Engineer: One arginine on the target reaches between the antibody's two chains, touching a heavy-chain phenylalanine and pairing with a light-chain aspartate. The target is a lumazine-binding protein from Flavobacteriaceae, or possibly one domain of it, and the binder is an Fv.

The target sequence is: MQRITIDATGKASIREQDFDEFLKALVSIPKTVTFKETIKSYSIQIDGPMANVWTPYEFSRDGKVDHCGVNSFQLFKDGENWKIIYIIDTGLKDGCARGEN

The starting design is: VH: DVQLQESGPSLVKPSQTLSLTCSVTGDSVIANFWSWIRKFPGNRLEYMGYVGYRGYIYYNPSLKSRISITRDTSKNQYYLDLNSVTTEDTATYYCANFGLTYWGQGTLVTVSA VL: DIVLTQSPATLSVTPGNSVSLSCRASQSVEKYLHWYQQKSHESPRLLIKAATELLSGIPSRFSGSGSGTDFTLSINSVETEDFGMYFCQQIDSSPDTFGGGTKLEIK

A model of the two together, with the target as the first chain:
């Protein structure tokens, strides 16, 4: 999977991330929970066994939004189960709660 | 039940890289966000940055490209690398969770010729 | 960066008396201000988050108040274990910043 990061000057870059490590993180349960991810909306397009999902999100620390971005998921329906085949996301530290898209 | 412990050299020469390890027990490094903070002589605290859940990274702009925070989820550890240090980087370095409710004991790193 | 100014720099108190420590922000941080205690040779300890929320295990003699730019940490009936440094931290705007600290010492 890939992640788009934007630095303080507004410059974008792409980082690769290990997909198996990402999956391990999703199923892990933290012992100390001081953050919250909020999905703002879901935009879903489906064509047969293919789907994409666009999810704006915010991450909060102690009630304050710390960063935000969008997840872009590409899914494949394998039998009865939808599987994530690709993820790219963005992370933005500034200007989070002001853009509604 | 959650414990963090810093380890690494206590003396670093100017222009070298300061490298520290945080060992975490009682919580999973892969599942959470993890911070580095330092305290200068004179009691000034600086939040350096974090590495987090899903690979999110934040660095304090005051450190620009000198800082790198990484993790090794198989060892349940995360790391601080600070490049091109000067005597102004002499401080006690702490690792902590995202909410700063658990802190390591701190390790003094002196930058001196 | 948001500057947090703590006053006084040093506060001398006889155990049993009450004290108030001030933290002022250079711009509004709403309620996103935390208070820490640090005793000699120890790591910082979070006492209060979001200006007023006392953490579990912190004695009820500690309390926080304020919002916007002016914040207060109060200690009712100071005990000998309370002496040390106290820091405020804002998490409203990146980067997080800390105040310069108030030293609480025995009179």

Numbering is sequential along each chain, with no antibody scheme applied. What surrounds that arginine?

Analyst: It is target Arg61, with the charged Asp62, Lys64 and Asp66 nearby. The target also presents an aromatic patch of Phe35, Tyr57, Phe59 and His67, and a loop carrying Pro30, Lys31, Thr32 and Thr34. Every structure and outcome here is a computed view of the interface, with no laboratory measurement behind it.

Engineer: Take heavy Y50Q with light I91Q. Heavy Tyr50 hydrogen-bonds to target Asp66 and His67, and light Ile91 rests against target Arg61. What happens?

Analyst: Predicted affinity decreases, so the starting sequence remains the working design. The mutant has no reliable modelled position from which to read contacts. Flexible glutamines may replace the ring and the branched hydrocarbon poorly, but either substitution could be responsible.

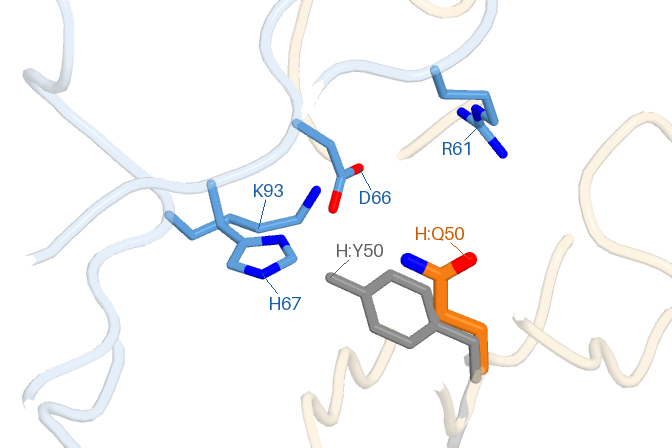
Heavy Y50Q is overlaid on the earlier pose near target Arg61, Asp66, His67 and Lys93, with the old side chain gray, the new one orange and target residues blue. These views use one predicted model apiece and draw its polar contacts as dashes; the text goes by what most predictions agree on, which may be fewer bonds.

Engineer: How about heavy F33M with light Y32S? Heavy Phe33 touches target Phe35, Phe59 and His67, while light Tyr32 lies against target Gly63 and Lys64.

Analyst: The predicted effect is neutral, and neither is kept. Heavy Met33 still reaches both target phenylalanines, though not His67, and light Ser32 only grazes target Lys64. Heavy Tyr53 and Phe98 pick up contacts with target Phe35 and Phe59, respectively, which may compensate.

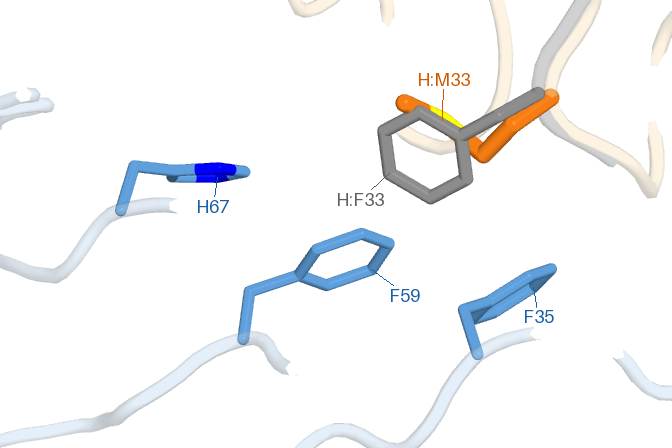
Heavy F33M is shown with target Phe35, Phe59 and His67.

Engineer: Heavy Asp27 hydrogen-bonds to the target backbone at Lys31 and Thr32, and light Asp96 forms the salt bridge with target Arg61. What do heavy D27Y and light D96N do together?

Analyst: They give a predicted loss and are dropped. The mutant's placement is uncertain. Both substitutions remove a carboxylate with well-matched partners, a plausible cost that cannot be divided between them.

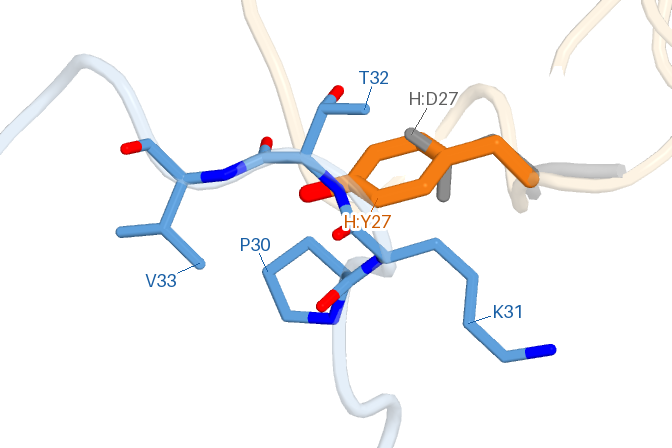
Heavy D27Y is overlaid on the earlier pose beside target Pro30, Lys31, Thr32 and Val33.

Engineer: Heavy Gly99, in CDR-H3, makes a backbone hydrogen bond to target Thr34. What about G99Y alone?

Analyst: The predicted effect is negative, so glycine stays. No dependable arrangement emerges, but a bulky ring may not fit where this loop approaches the target.

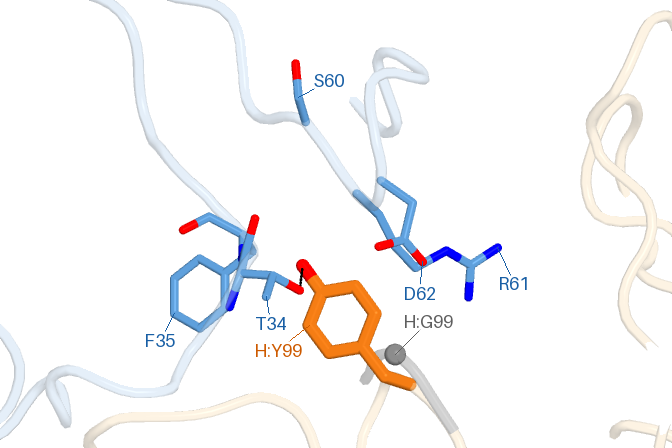
Heavy G99Y appears among target Thr34, Phe35, Ser60, Arg61 and Asp62.

Engineer: Consider heavy F98Q with light D92W. Heavy Phe98 sits against target Phe35, Arg61 and Asp66. Light Asp92 holds target Lys64 through a salt bridge and a backbone hydrogen bond.

Analyst: That mutant is a predicted loss and is set aside, with a structure too uncertain to interpret. Giving up aromatic packing, removing a charge pair or adding tryptophan's bulk could each contribute.

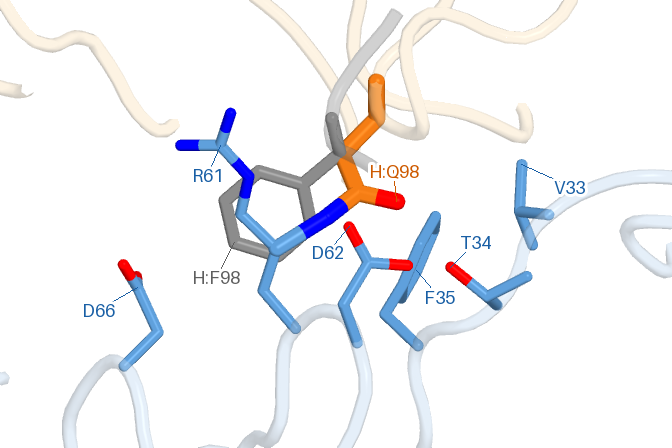
Heavy F98Q is shown near target Phe35, Arg61 and Asp66.

Engineer: And heavy F98W alone, changing that same CDR-H3 phenylalanine beside target Phe35, Arg61 and Asp66?

Analyst: Predicted affinity increases, and heavy Trp98 enters the working design. It keeps those partners, while light His34 gains packing against target Asp62. The broader indole probably covers this surface better, since it suits both a neighboring ring and the flat, charged end of an arginine.

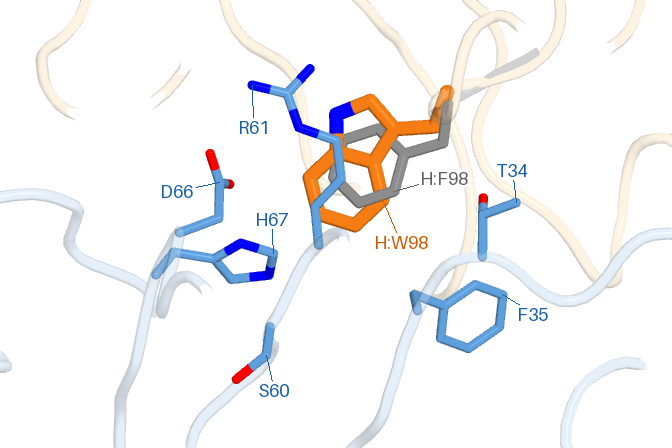
Heavy F98W sits among target Thr34, Phe35, Ser60, Arg61, Asp66 and His67.

Engineer: In that working design, heavy Tyr56 in CDR-H2 touches target His67, and heavy Gly99 just brushes target Thr34 and Asp62. What follows from heavy Y56F with G99T?

Analyst: A predicted gain, and both carry forward. Heavy Phe56 contacts target Arg3, Tyr57, Phe59 and His67, as tyrosine does in the starting design. Heavy Thr99 settles against target Thr34 and Asp62, and heavy Asn32 and Trp98 also reach Thr34. Threonine may fill a space too small for tyrosine, and the hydroxyl at heavy position 56 looks dispensable, but neither substitution can take sole credit.

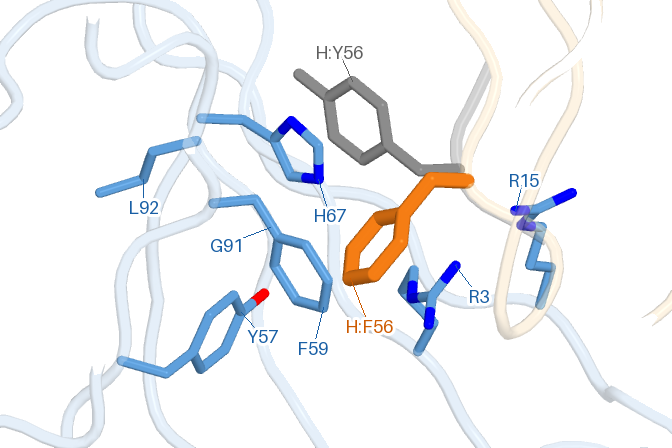
Heavy Y56F is shown with target residues including Arg3, Tyr57, Phe59 and His67.

Engineer: Heavy Trp98 now spans target Thr34, Phe35, Ser60, Arg61 and Asp66. How does W98N fare?

Analyst: Its predicted effect is negative, so tryptophan remains. Heavy Asn98 offers only a backbone hydrogen bond to target Arg61. Light Glu30 also loses a salt bridge to target Arg98, and light Ser94 a hydrogen bond to target Lys93. A small polar group apparently cannot replace the ring's broad coverage.

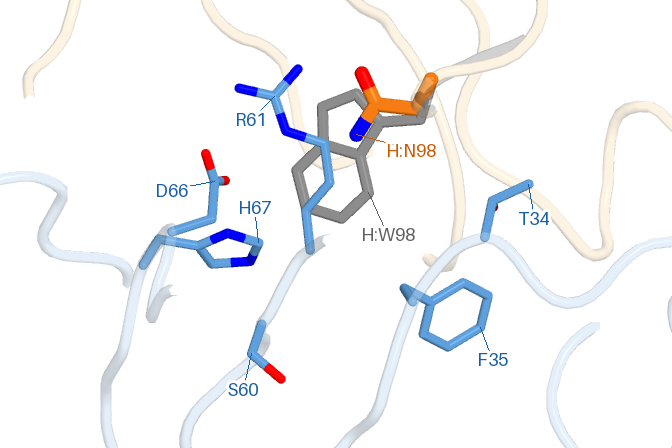
Heavy W98N appears beside target Thr34, Phe35, Ser60, Arg61, Asp66 and His67.

Engineer: What about heavy G26N with Y58L? Heavy Gly26 skims target Lys31, and heavy Tyr58 leans on target Lys93.

Analyst: Predicted affinity is essentially unchanged, and the working design stands. Heavy Asn26 stays marginal, and heavy Leu58 preserves the lysine contact, suggesting that it needs no ring. Some polar links disappear, including one from heavy Asp27 to target Thr32, without evident net cost.

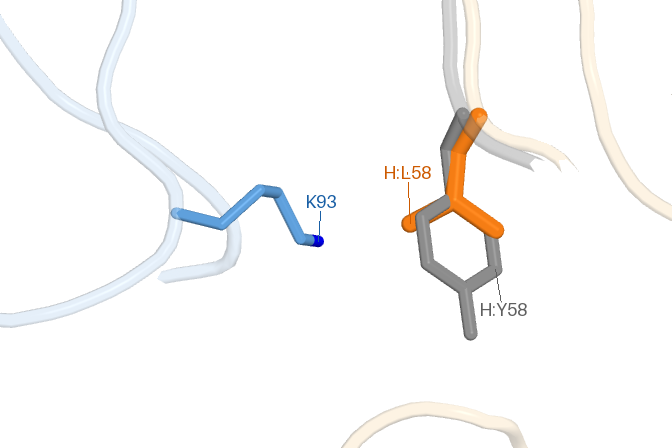
Heavy Y58L is shown next to target Lys93.

Engineer: Heavy Ala31 touches target Ser28 and Pro30. Heavy Arg54 forms salt bridges with target Glu37 and Asp89, hydrogen-bonds to Asn71 and contacts Phe22, while lying near the target's positive Arg3. What do heavy A31S and R54K give?

Analyst: The predicted effect is positive, and both join the working design. Heavy Ser31 keeps target Pro30. Heavy Lys54 keeps target Glu37, Phe22 and a backbone hydrogen bond to Arg3, but gives up Asp89 and Asn71. Its charge no longer crowds Arg3, and that relief may outweigh the lost bonds, although serine could also contribute.

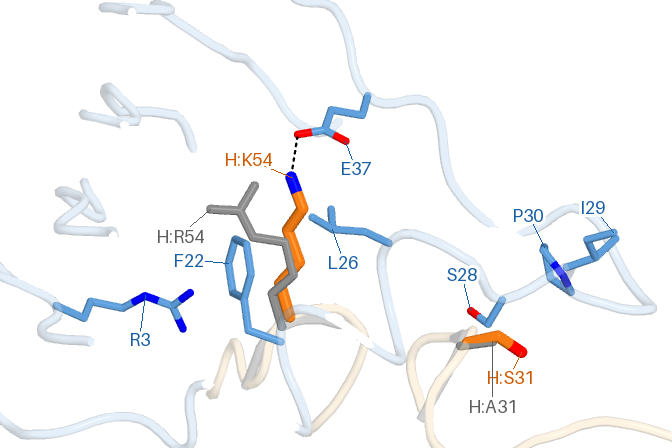
Heavy R54K and A31S appear with target Arg3, Phe22, Ser28, Pro30 and Glu37.

Engineer: Heavy Phe56 lies among target Arg3, Tyr57, Phe59 and His67. What does F56E do?

Analyst: Predicted affinity decreases sharply, so phenylalanine stays. Heavy Glu56 touches only target Arg3, without a salt bridge, and heavy Val2 and Asp27 lose contacts with the target loop. The likely problem is a charge placed where the aromatic patch favors a ring.

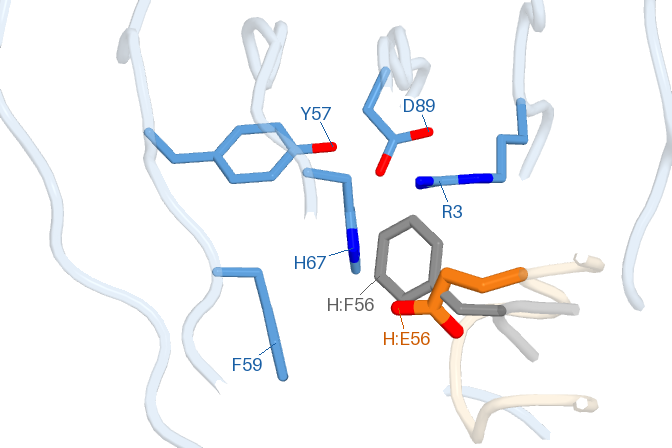
Heavy F56E is shown among target Arg3, Tyr57, Phe59, His67 and Asp89.

Engineer: Take heavy G26T with F33R. The glycine hardly reaches target Lys31, while the phenylalanine meets target Phe35, Phe59 and His67.

Analyst: This is a large predicted loss, and neither is retained. The complex cannot be placed with confidence. Burying arginine's charge in the aromatic patch is a reasonable suspect, though the threonine's part is unknown.

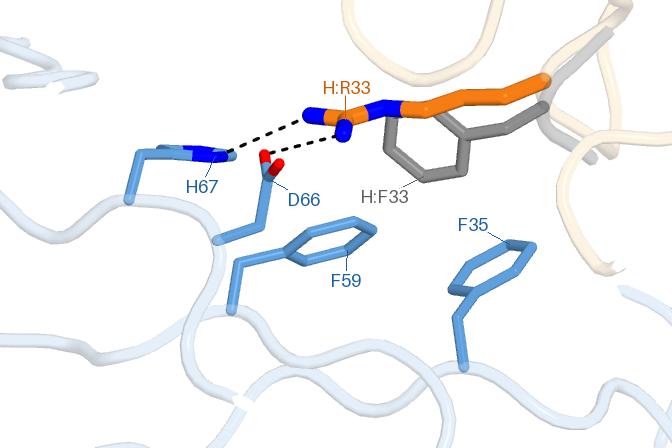
Heavy F33R appears near target Phe35, Phe59, Asp66 and His67.

Engineer: What about heavy F33V with I57V? Heavy Phe33 has those same aromatic partners, and heavy Ile57 makes glancing contact with target Arg15.

Analyst: The predicted effect is strongly negative, leaving the working design as it is. Heavy Val33 touches target Phe35 and Phe59 but misses His67, and heavy Val57 remains peripheral. Heavy Phe56 comes away from target Tyr57 and Phe59, so the pair may disturb packing across the patch.

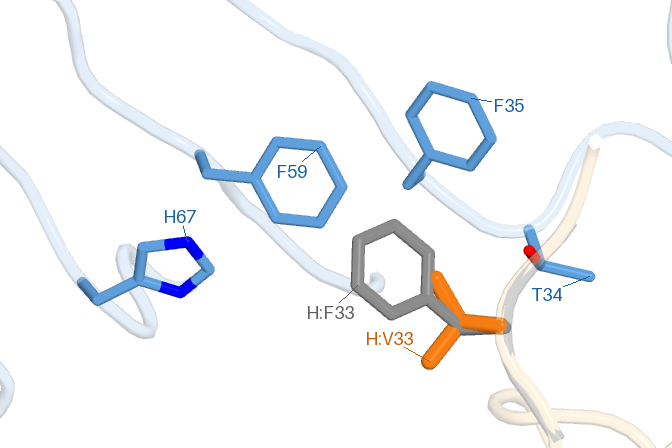
Heavy F33V is shown with target Thr34, Phe35, Phe59 and His67.

Engineer: Given that faint contact between heavy Ile57 and target Arg15, how does heavy I57Q turn out?

Analyst: It brings a predicted loss and is not adopted. Heavy Gln57 hydrogen-bonds to target Arg15, heavy Tyr53 bonds to the backbone of target Ala25, and heavy Lys54 reaches target Leu26. These added contacts do not explain the result.

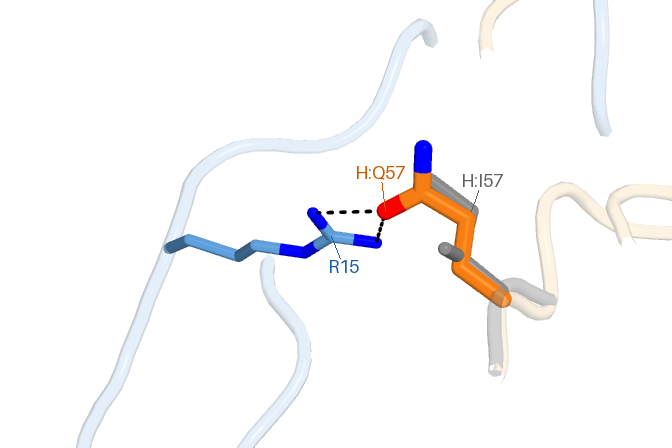
Heavy I57Q is shown beside target Arg15.

Engineer: Heavy Ser31, in CDR-H1, rests on target Pro30. What happens with S31G?

Analyst: Predicted affinity decreases, and serine stays. Heavy Gly31 only skims target Ser28, Pro30 and Phe35. Removing the side chain probably costs a snug contact and may loosen the antibody loop.

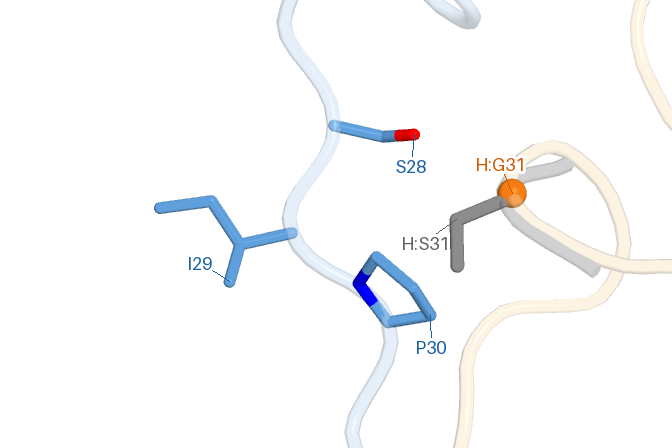
Heavy S31G appears with target Ser28, Ile29 and Pro30.

Engineer: And heavy F33V by itself, replacing the ring that meets target Phe35, Phe59 and His67?

Analyst: A large predicted loss follows, so this substitution is costly even alone and is discarded. Heavy Val33 again misses target His67, heavy Tyr50 loses its hydrogen bond to that histidine, and heavy Phe56 leaves target Phe59. Methionine also misses His67 in its neutral double mutant, so that contact alone is an unlikely explanation. Short, branched valine may fail to support its neighbors as a longer side chain can.

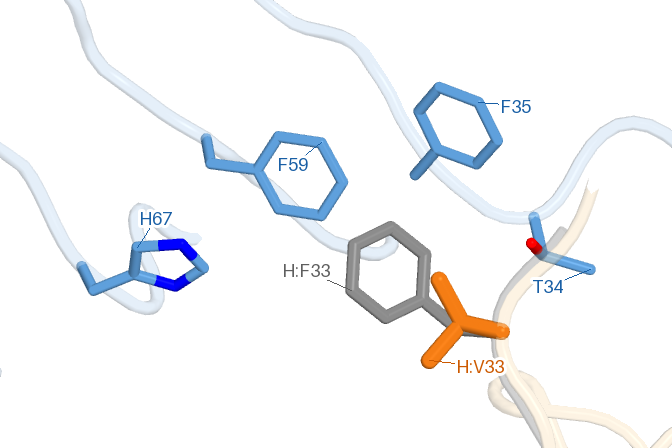
Heavy F33V sits beside target Thr34, Phe35, Phe59 and His67.

Engineer: Returning to heavy Ser31 and its contact with target Pro30, what does S31M do?

Analyst: Predicted affinity decreases steeply, and serine is retained. Heavy Met31 reaches target Ala25, Ser28, Pro30 and Phe35, but heavy Val2 loses its packing against target Thr32, as does heavy Asn32 against target Thr34. The longer side chain may push this region out of its preferred fit despite touching more of the target.

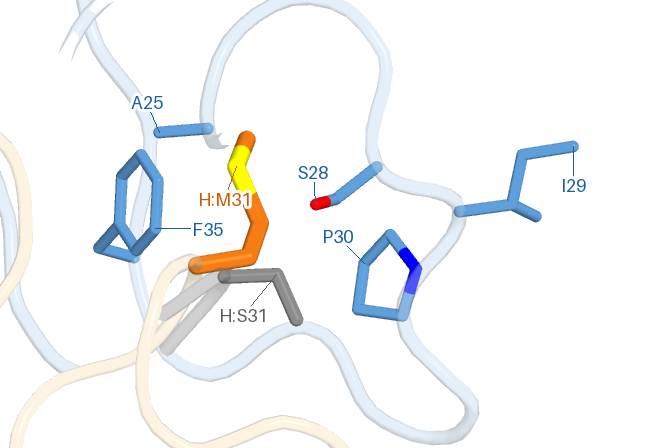
Heavy S31M is shown among target Ala25, Ser28, Ile29, Pro30 and Phe35.

Engineer: Which design comes out best overall?

Analyst: The one carrying heavy A31S, R54K, Y56F, F98W and G99T, with the light chain unchanged. It shows a large predicted gain over the start, and its interface is modelled with confidence.

Its sequence is: VH: DVQLQESGPSLVKPSQTLSLTCSVTGDSVISNFWSWIRKFPGNRLEYMGYVGYKGFIYYNPSLKSRISITRDTSKNQYYLDLNSVTTEDTATYYCANWTLTYWGQGTLVTVSA VL: DIVLTQSPATLSVTPGNSVSLSCRASQSVEKYLHWYQQKSHESPRLLIKAATELLSGIPSRFSGSGSGTDFTLSINSVETEDFGMYFCQQIDSSPDTFGGGTKLEIK

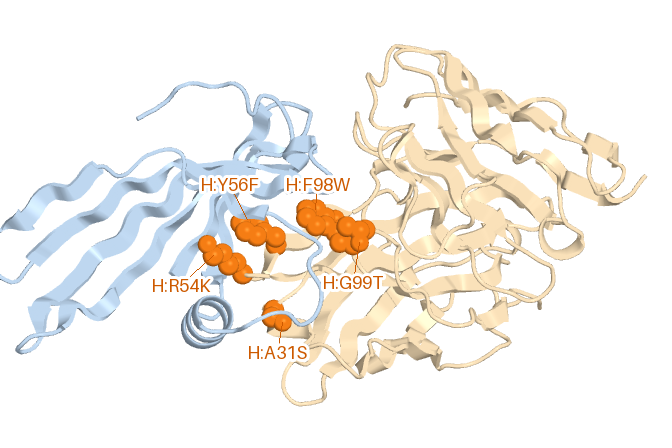
The whole final complex shows the target in pale blue and the binder in pale orange, with side chains that differ from the start as orange spheres.

Engineer: So what does this target want from a binder?

Analyst: The predictions favor an aromatic core, with heavy Phe33 and Phe56 on the target patch around Phe59 and His67, and heavy Trp98 across target Phe35 and Arg61. Tryptophan is the only gain isolated by a single substitution. Around that core, they favor small side chains, heavy Ser31 and Thr99, against the target loop, and heavy Lys54 paired with target Glu37, though each arrives with a second substitution.

The favored design also keeps its polar anchors: heavy Asp27 on the target loop backbone, heavy Tyr50 on target Asp66 and His67, and light Asp92 and Asp96 opposite target Lys64 and Arg61. The evidence for these comes only from double mutants.

On the heavy chain, the predictions argue against charge in the aromatic core, valine at 33, a smaller polar residue at 98, tyrosine at 99, glutamine at 57, and either glycine or methionine at 31. They favor side chains that fit the space and preserve their neighbors' packing over those that merely add contacts.